The target was a C-type lysozyme inhibitor domain-containing protein from an unclassified Halobacteriovorax, and the binder was a 125-residue nanobody.

Target sequence: MKLVKLFIISLITSFAFANSTNISCQGEGYSFSVHENKAVIKTLESTYDVSVKQSGANYTGVLKAEGYLGFRFILKGKEGELKLVGPKSVTKKMKCSIIK

Starting nanobody: QVQLQESGGGLVQPGSSLRLSCAASGFTFDNYDMHWVRQAPGKGPEWVSIIDPSGSYTNYATSVKGRFSISRDNPSKTLYLQMNSLRPEDSAVYYCARIDGIELPLYDLTFKEYRGQGTQVTVSS

The site comprised several strands and adjoining loops. Numbered sequentially along each chain, the nanobody's D33, I50 and Y57 surrounded target K64, its W47 and N59 lay against the A65–G67 loop stretch, and its T62 hydrogen-bonded to target E45. CDR3 reached across target S55, T60, L69, R72 and V85–P87. All structures and binding effects here were computed, not measured.

## Round 1: I99L and F111Y

I99L with F111Y left the predicted hold on the target far tighter than that of the starting design, the first reference. In CDR3, L99 kept isoleucine's contact with target P87 and added L69, while Y111 stayed on target L69 and G86 and traded V85 for P87. Better enclosure of this nonpolar patch probably helped, though neither substitution was tested alone. The pair became the reference.

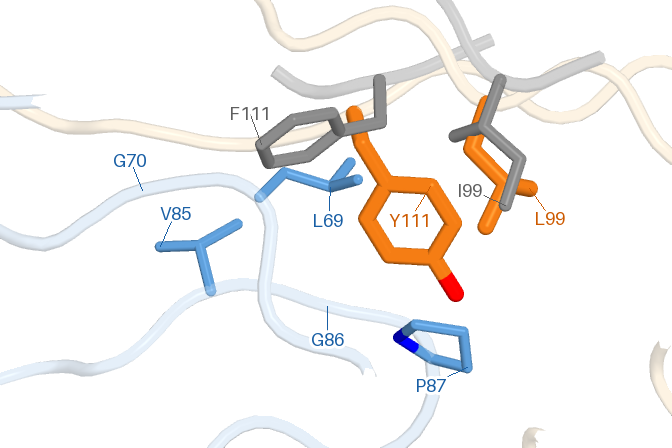
F111Y and I99L near target L69 and V85–P87, with old side chains gray, new ones orange and target residues blue. Here and below, any dashes link polar atoms that lie close in one sampled model; the text counts only contacts that most of the models share.

## Round 2: Y107W and L109I

The Y107W, L109I variant showed a large loss in predicted affinity and was dropped. In CDR3, Y107 had hydrogen-bonded to target S55 and leaned on N58, while L109 had covered target F71, R72 and V85. The variant could not be placed reliably, so any strain from the larger indole or the beta-branched isoleucine remained conjecture.

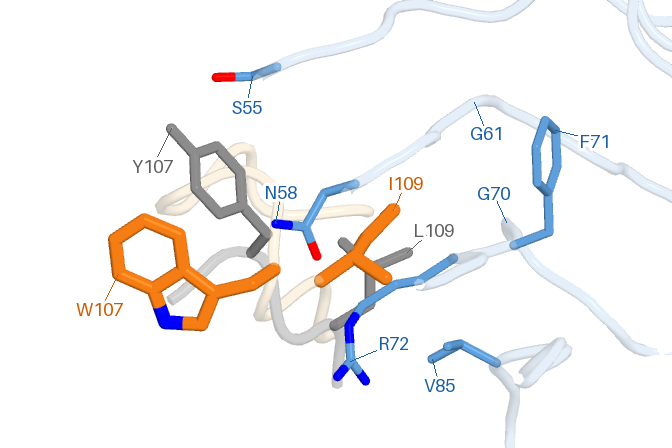
L109I and Y107W, with target S55, N58, F71, R72 and V85.

## Round 3: D33Y and L99M

The D33Y, L99M variant seemed, as modelled, to bind far less strongly than the reference. It gave up the salt bridge from CDR1 to target K64 and put a more flexible chain where L99 had met target L69 and P87. Either might have hurt, but no dependable binding mode emerged, and the reference stood.

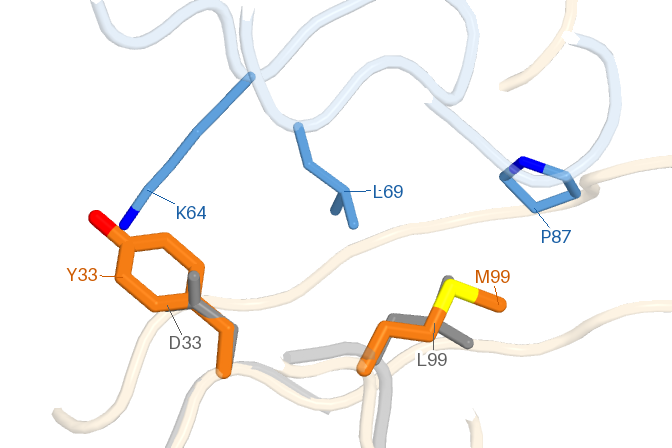
L99M and D33Y laid onto the earlier design's pose, beside target K64, L69 and P87.

## Round 4: D33E and G101Y

In predicted binding, D33E with G101Y was a large step backward. Glutamate kept the charge that had paired with target K64 but lengthened its reach, and tyrosine replaced a CDR3 glycine that only grazed target L69. Without a trustworthy complex, the cause could not be assigned. Neither substitution was kept.

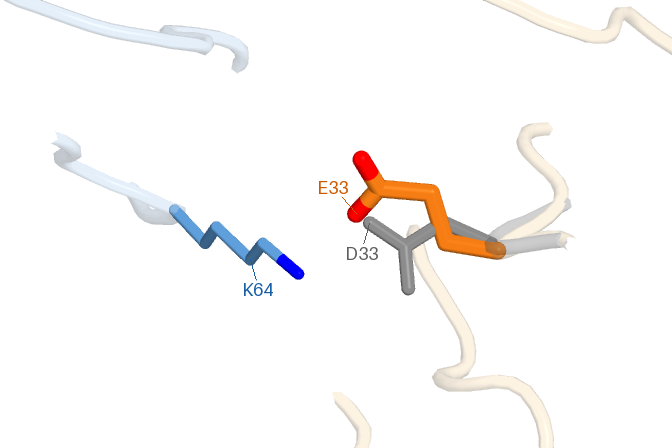
D33E laid onto the earlier design's pose, beside target K64.

## Round 5: Y107D and D108Y

With Y107D and D108Y present, computed binding appeared greatly diminished, and the pair was discarded. Y107 had engaged target S55 and N58, and D108 had paired with target K83, but neither replacement found a lasting partner. The nanobody shifted and its Y111 left target P87, suggesting that exchanging ring and charge disturbed CDR3 more widely.

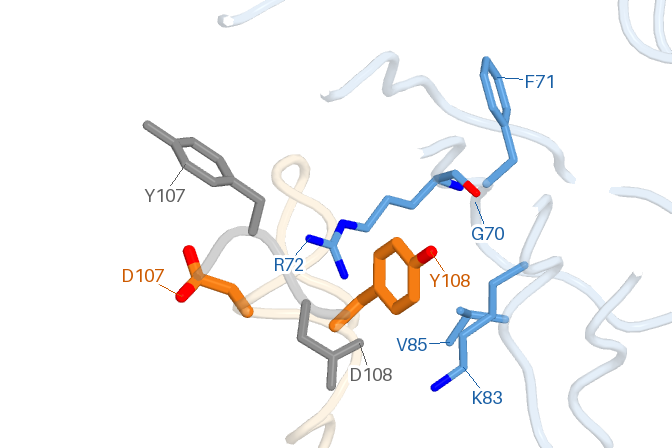
Y107D and D108Y near target R72, K83 and V85, with the old binder laid onto the new pose.

## Round 6: G101R and L106G

G101R with L106G tightened the predicted hold and became the reference. R101 rested against target L69, which glycine had only brushed, while position 106 gave up a marginal contact with target R72. Arginine's aliphatic stem may have supplied useful packing, or the new glycine may have relaxed CDR3.

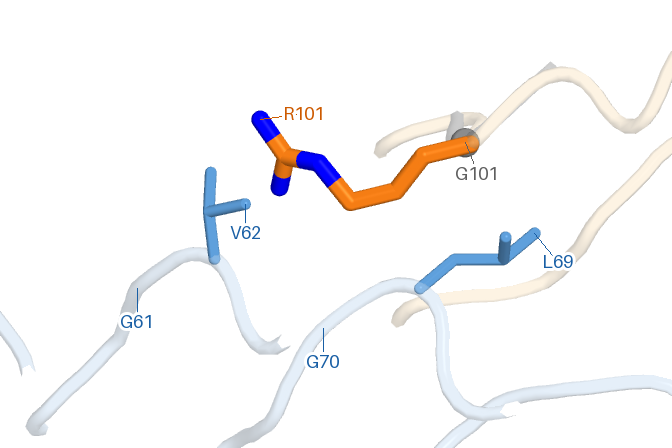
G101R, with target G61, V62, L69 and G70.

## Round 7: L99Q and Y111R

The L99Q, Y111R variant suffered a large loss in computed affinity and was set aside. L99 and Y111 had both covered target L69 and P87. An amide and a charged group were plausibly poor partners for that hydrocarbon surface, although the variant's placement was too uncertain to show new contacts.

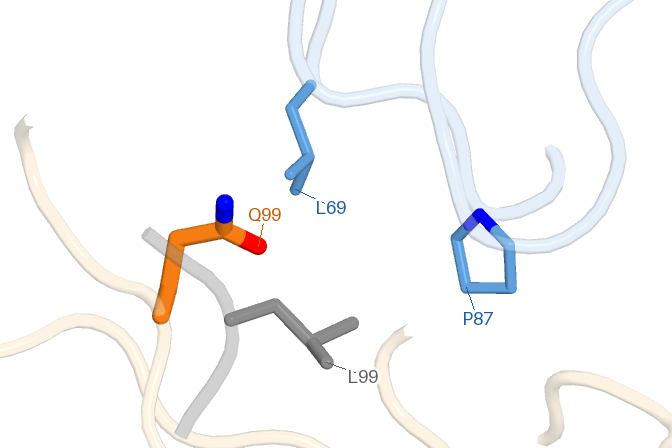
L99Q laid onto the earlier design's pose, beside target L69 and P87.

## Round 8: R101Y and L109V

The R101Y, L109V variant was predicted to bind about as strongly as the reference, which stayed. Y101 extended its packing from target L69 to G70 and V85 and hydrogen-bonded to the G61 and F71 backbone. The shorter V109 kept target R72 and V85 but lost G70, F71 and a backbone hydrogen bond to K83. Gains and losses may have cancelled. Tyrosine evidently could fit at 101, casting suspicion on D33E in round 4.

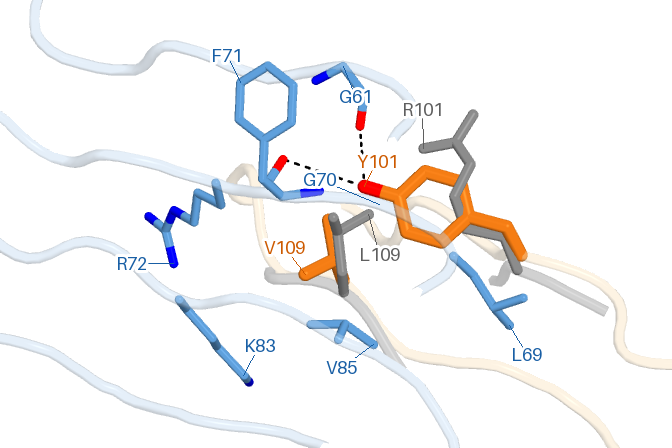
L109V and R101Y, with target G61, L69–R72, K83 and V85.

## Round 9: R101L and Y107G

For modelled binding, R101L with Y107G was an improvement, and it became the reference. L101 lay against target G70 as well as L69. G107 surrendered tyrosine's contacts with target S55 and N58 and only skimmed T60 and R72. Elsewhere, binder E103 gained a salt bridge to target K53, and binder W47 and N59 reached target P87 and A65, respectively. Leucine's nonpolar fit and a freer loop could both have contributed.

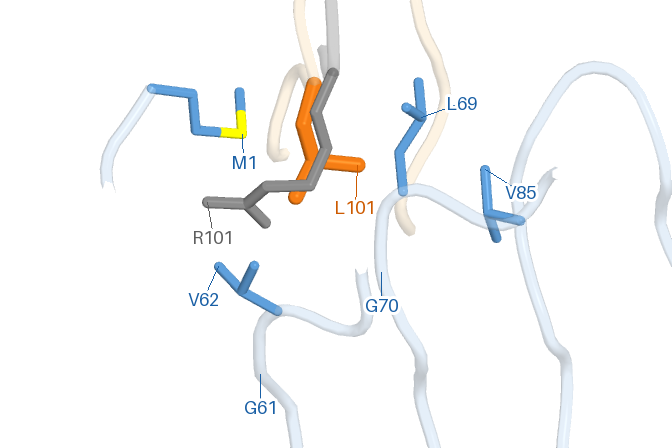
R101L, with target G61, V62, L69, G70 and V85.

## Round 10: I50L and Y111I

In the presence of I50L and Y111I, predicted binding appeared diminished, so neither was retained. In CDR2, L50 still met target K64. I111 kept target L69 and G86 but exchanged P87 for V85. Losing an aromatic ring against proline may have outweighed new packing elsewhere, including binder H35 on target L69, though I50L could have shared the cost.

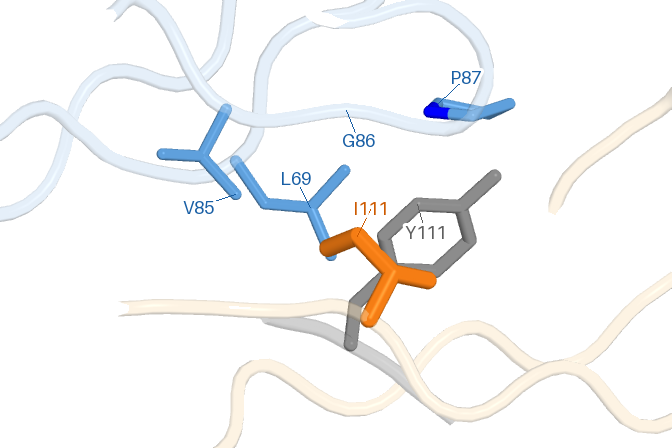
Y111I, with target L69, V85, G86 and P87.

## Round 11: Y32E and D108L

Y32E with D108L left the predicted hold about as it was, and the reference stood. CDR1 position 32 had no persistent target contact either way. L108 lost the salt bridge to target K83 and merely grazed R72, and binder L109 lost its backbone hydrogen bond to that lysine. These interactions seemed dispensable, perhaps because water competes well for such polar groups.

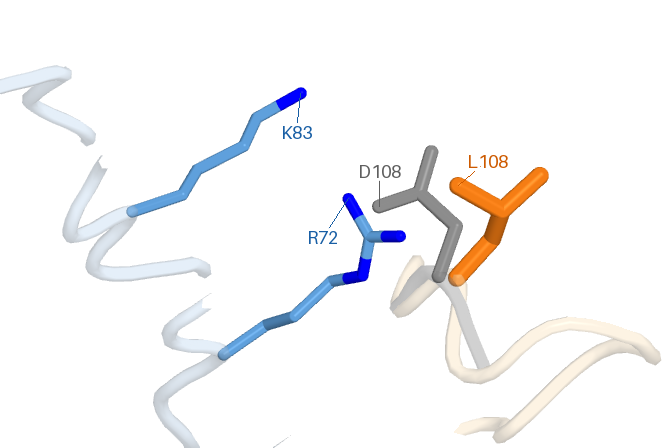
D108L, with target R72 and K83.

## Round 12: D33T and N59L

The D33T, N59L variant registered a large loss in predicted affinity and was rejected. T33 still touched target K64, but a hydrogen bond replaced the salt bridge. In CDR2, L59 stayed on target A65 but lacked asparagine's hydrogen bond to the E66 backbone. Framework T62 also let go of target E45. Erosion of this polar network was the likely cause.

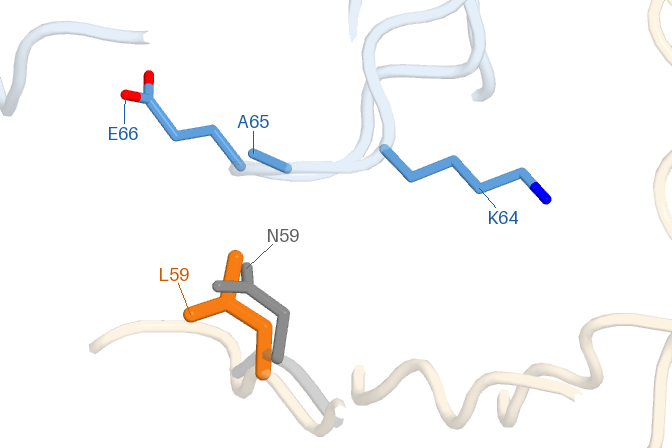
N59L, with target K64, A65 and E66.

## Round 13: Y57V and Y111R

The Y57V, Y111R variant seemed by computation to bind far less strongly, and was not kept. In CDR2, Y57 had flanked target K64 and hydrogen-bonded to its backbone. Valine did neither, and binder D33 and I50 lost their packing there too. R111 hydrogen-bonded to the backbone of target G86 and P87 but left L69. The new bonds apparently could not offset disruption at both patches.

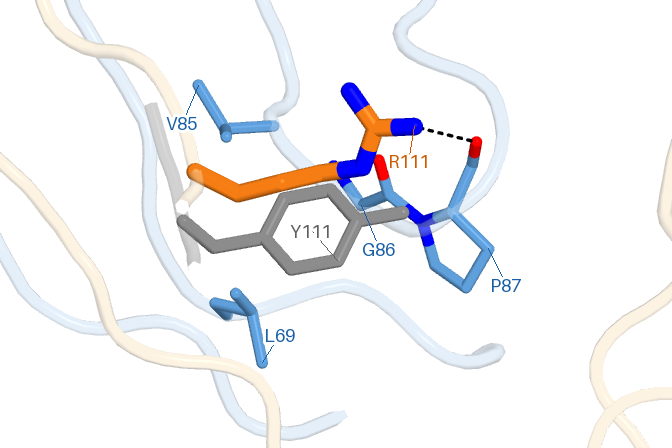
Y111R, with target L69 and V85–P87.

## Round 14: L99F and T110M

In terms of predicted binding, L99F with T110M was neither a gain nor a loss, leaving the reference in place. F99 covered target L69 and P87 as leucine had, and M110, like threonine, hardly reached target V85. Position 99 seemed to accept a larger hydrophobe without finding new partners.

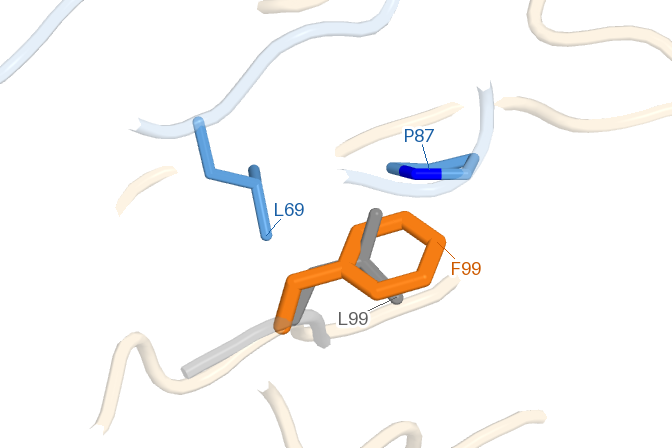
L99F, with target L69 and P87.

## Round 15: D100S and Y111P

With D100S and Y111P, modelled binding appeared sharply diminished, and both were dropped. S100 brushed target L69, whereas aspartate had made no stable contact. P111 met target V85 and G86 but lost L69 and P87. The nanobody shifted, shedding packing on target K64, A65 and G70. Proline may have both uncovered the nonpolar patch and constrained the CDR3 backbone.

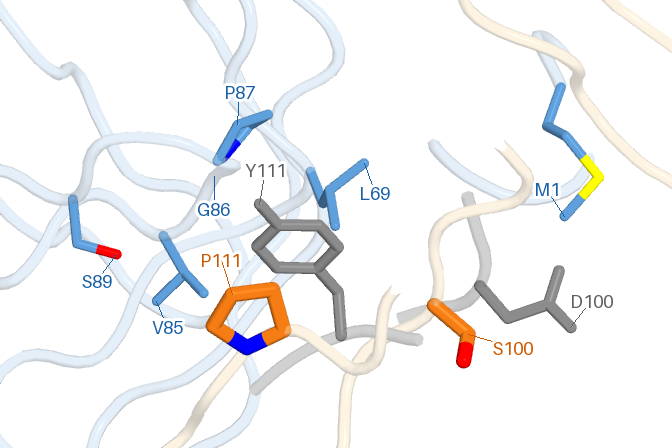
Y111P and D100S, with target L69, V85–P87 and S89.

## Round 16: D33Y and Y111F

D33Y with Y111F left the predicted hold looser, and the reference was retained. Y33 lay against target K64 without a salt bridge, and binder N59 slipped off target A65. F111 preserved tyrosine's contacts with target L69, G86 and P87. The lost charge was therefore the likelier cause, although the missing hydroxyl could not be excluded.

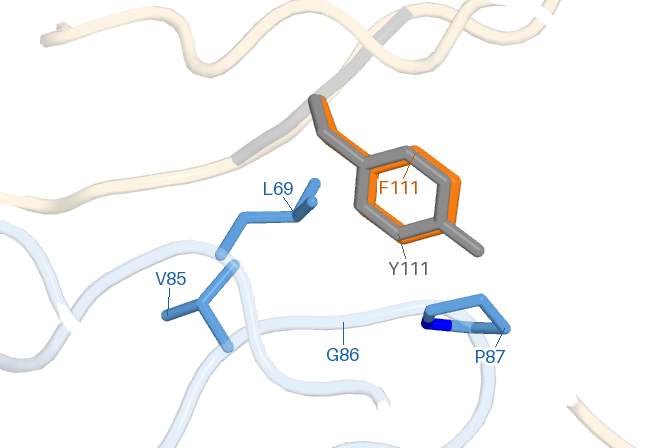
Y111F, with target L69, V85, G86 and P87.

## Round 17: Y32F and G106A

The Y32F, G106A variant gave essentially no change in predicted affinity and was not adopted. Position 32 again lacked a steady partner, and A106 kept glycine's backbone hydrogen bond to target R72. A main-chain interaction could presumably tolerate the added methyl group.

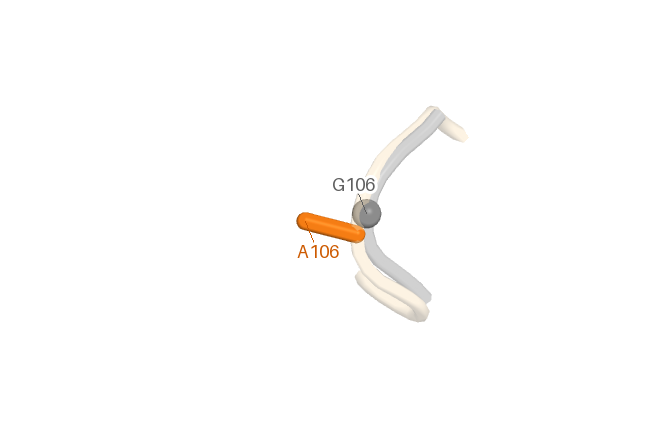
G106A, with no target residue close enough to be drawn.

## The resulting design

The best design was the round 9 reference, predicted to bind far better than the start. Its net substitutions, all in CDR3, were I99L, G101L, L106G, Y107G and F111Y.

Final nanobody: QVQLQESGGGLVQPGSSLRLSCAASGFTFDNYDMHWVRQAPGKGPEWVSIIDPSGSYTNYATSVKGRFSISRDNPSKTLYLQMNSLRPEDSAVYYCARLDLIELPGGDLTYKEYRGQGTQVTVSS

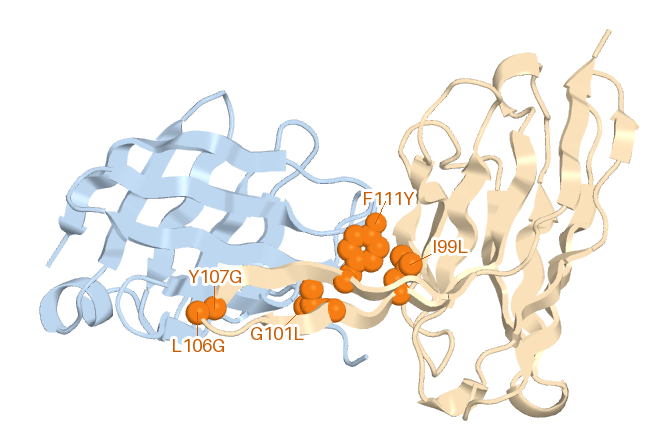
The whole final complex, with the target pale blue, the binder pale orange and side chains that differ from the start as orange spheres.

The predictions favored a binder holding two patches, although paired substitutions left individual contributions inferred. Around target K64 and its loop, they preferred aspartate at binder position 33 for the salt bridge, with Y57 and N59 hydrogen-bonding to the target backbone and W47 and I50 providing packing. Over target L69, V85 and P87, they preferred nonpolar cover from the binder: leucine or phenylalanine at 99, leucine at 101 and 109, and an aromatic ring, best supported as tyrosine, at 111.

Small residues suited binder positions 106 and 107, while 32, 108 and 110 tolerated some change. The predictions disfavored variants that replaced D33, stripped the CDR2 hydrogen bonds, put tryptophan or aspartate at 107, or brought glutamine at 99, or arginine or proline at 111, to the target's hydrophobic patch.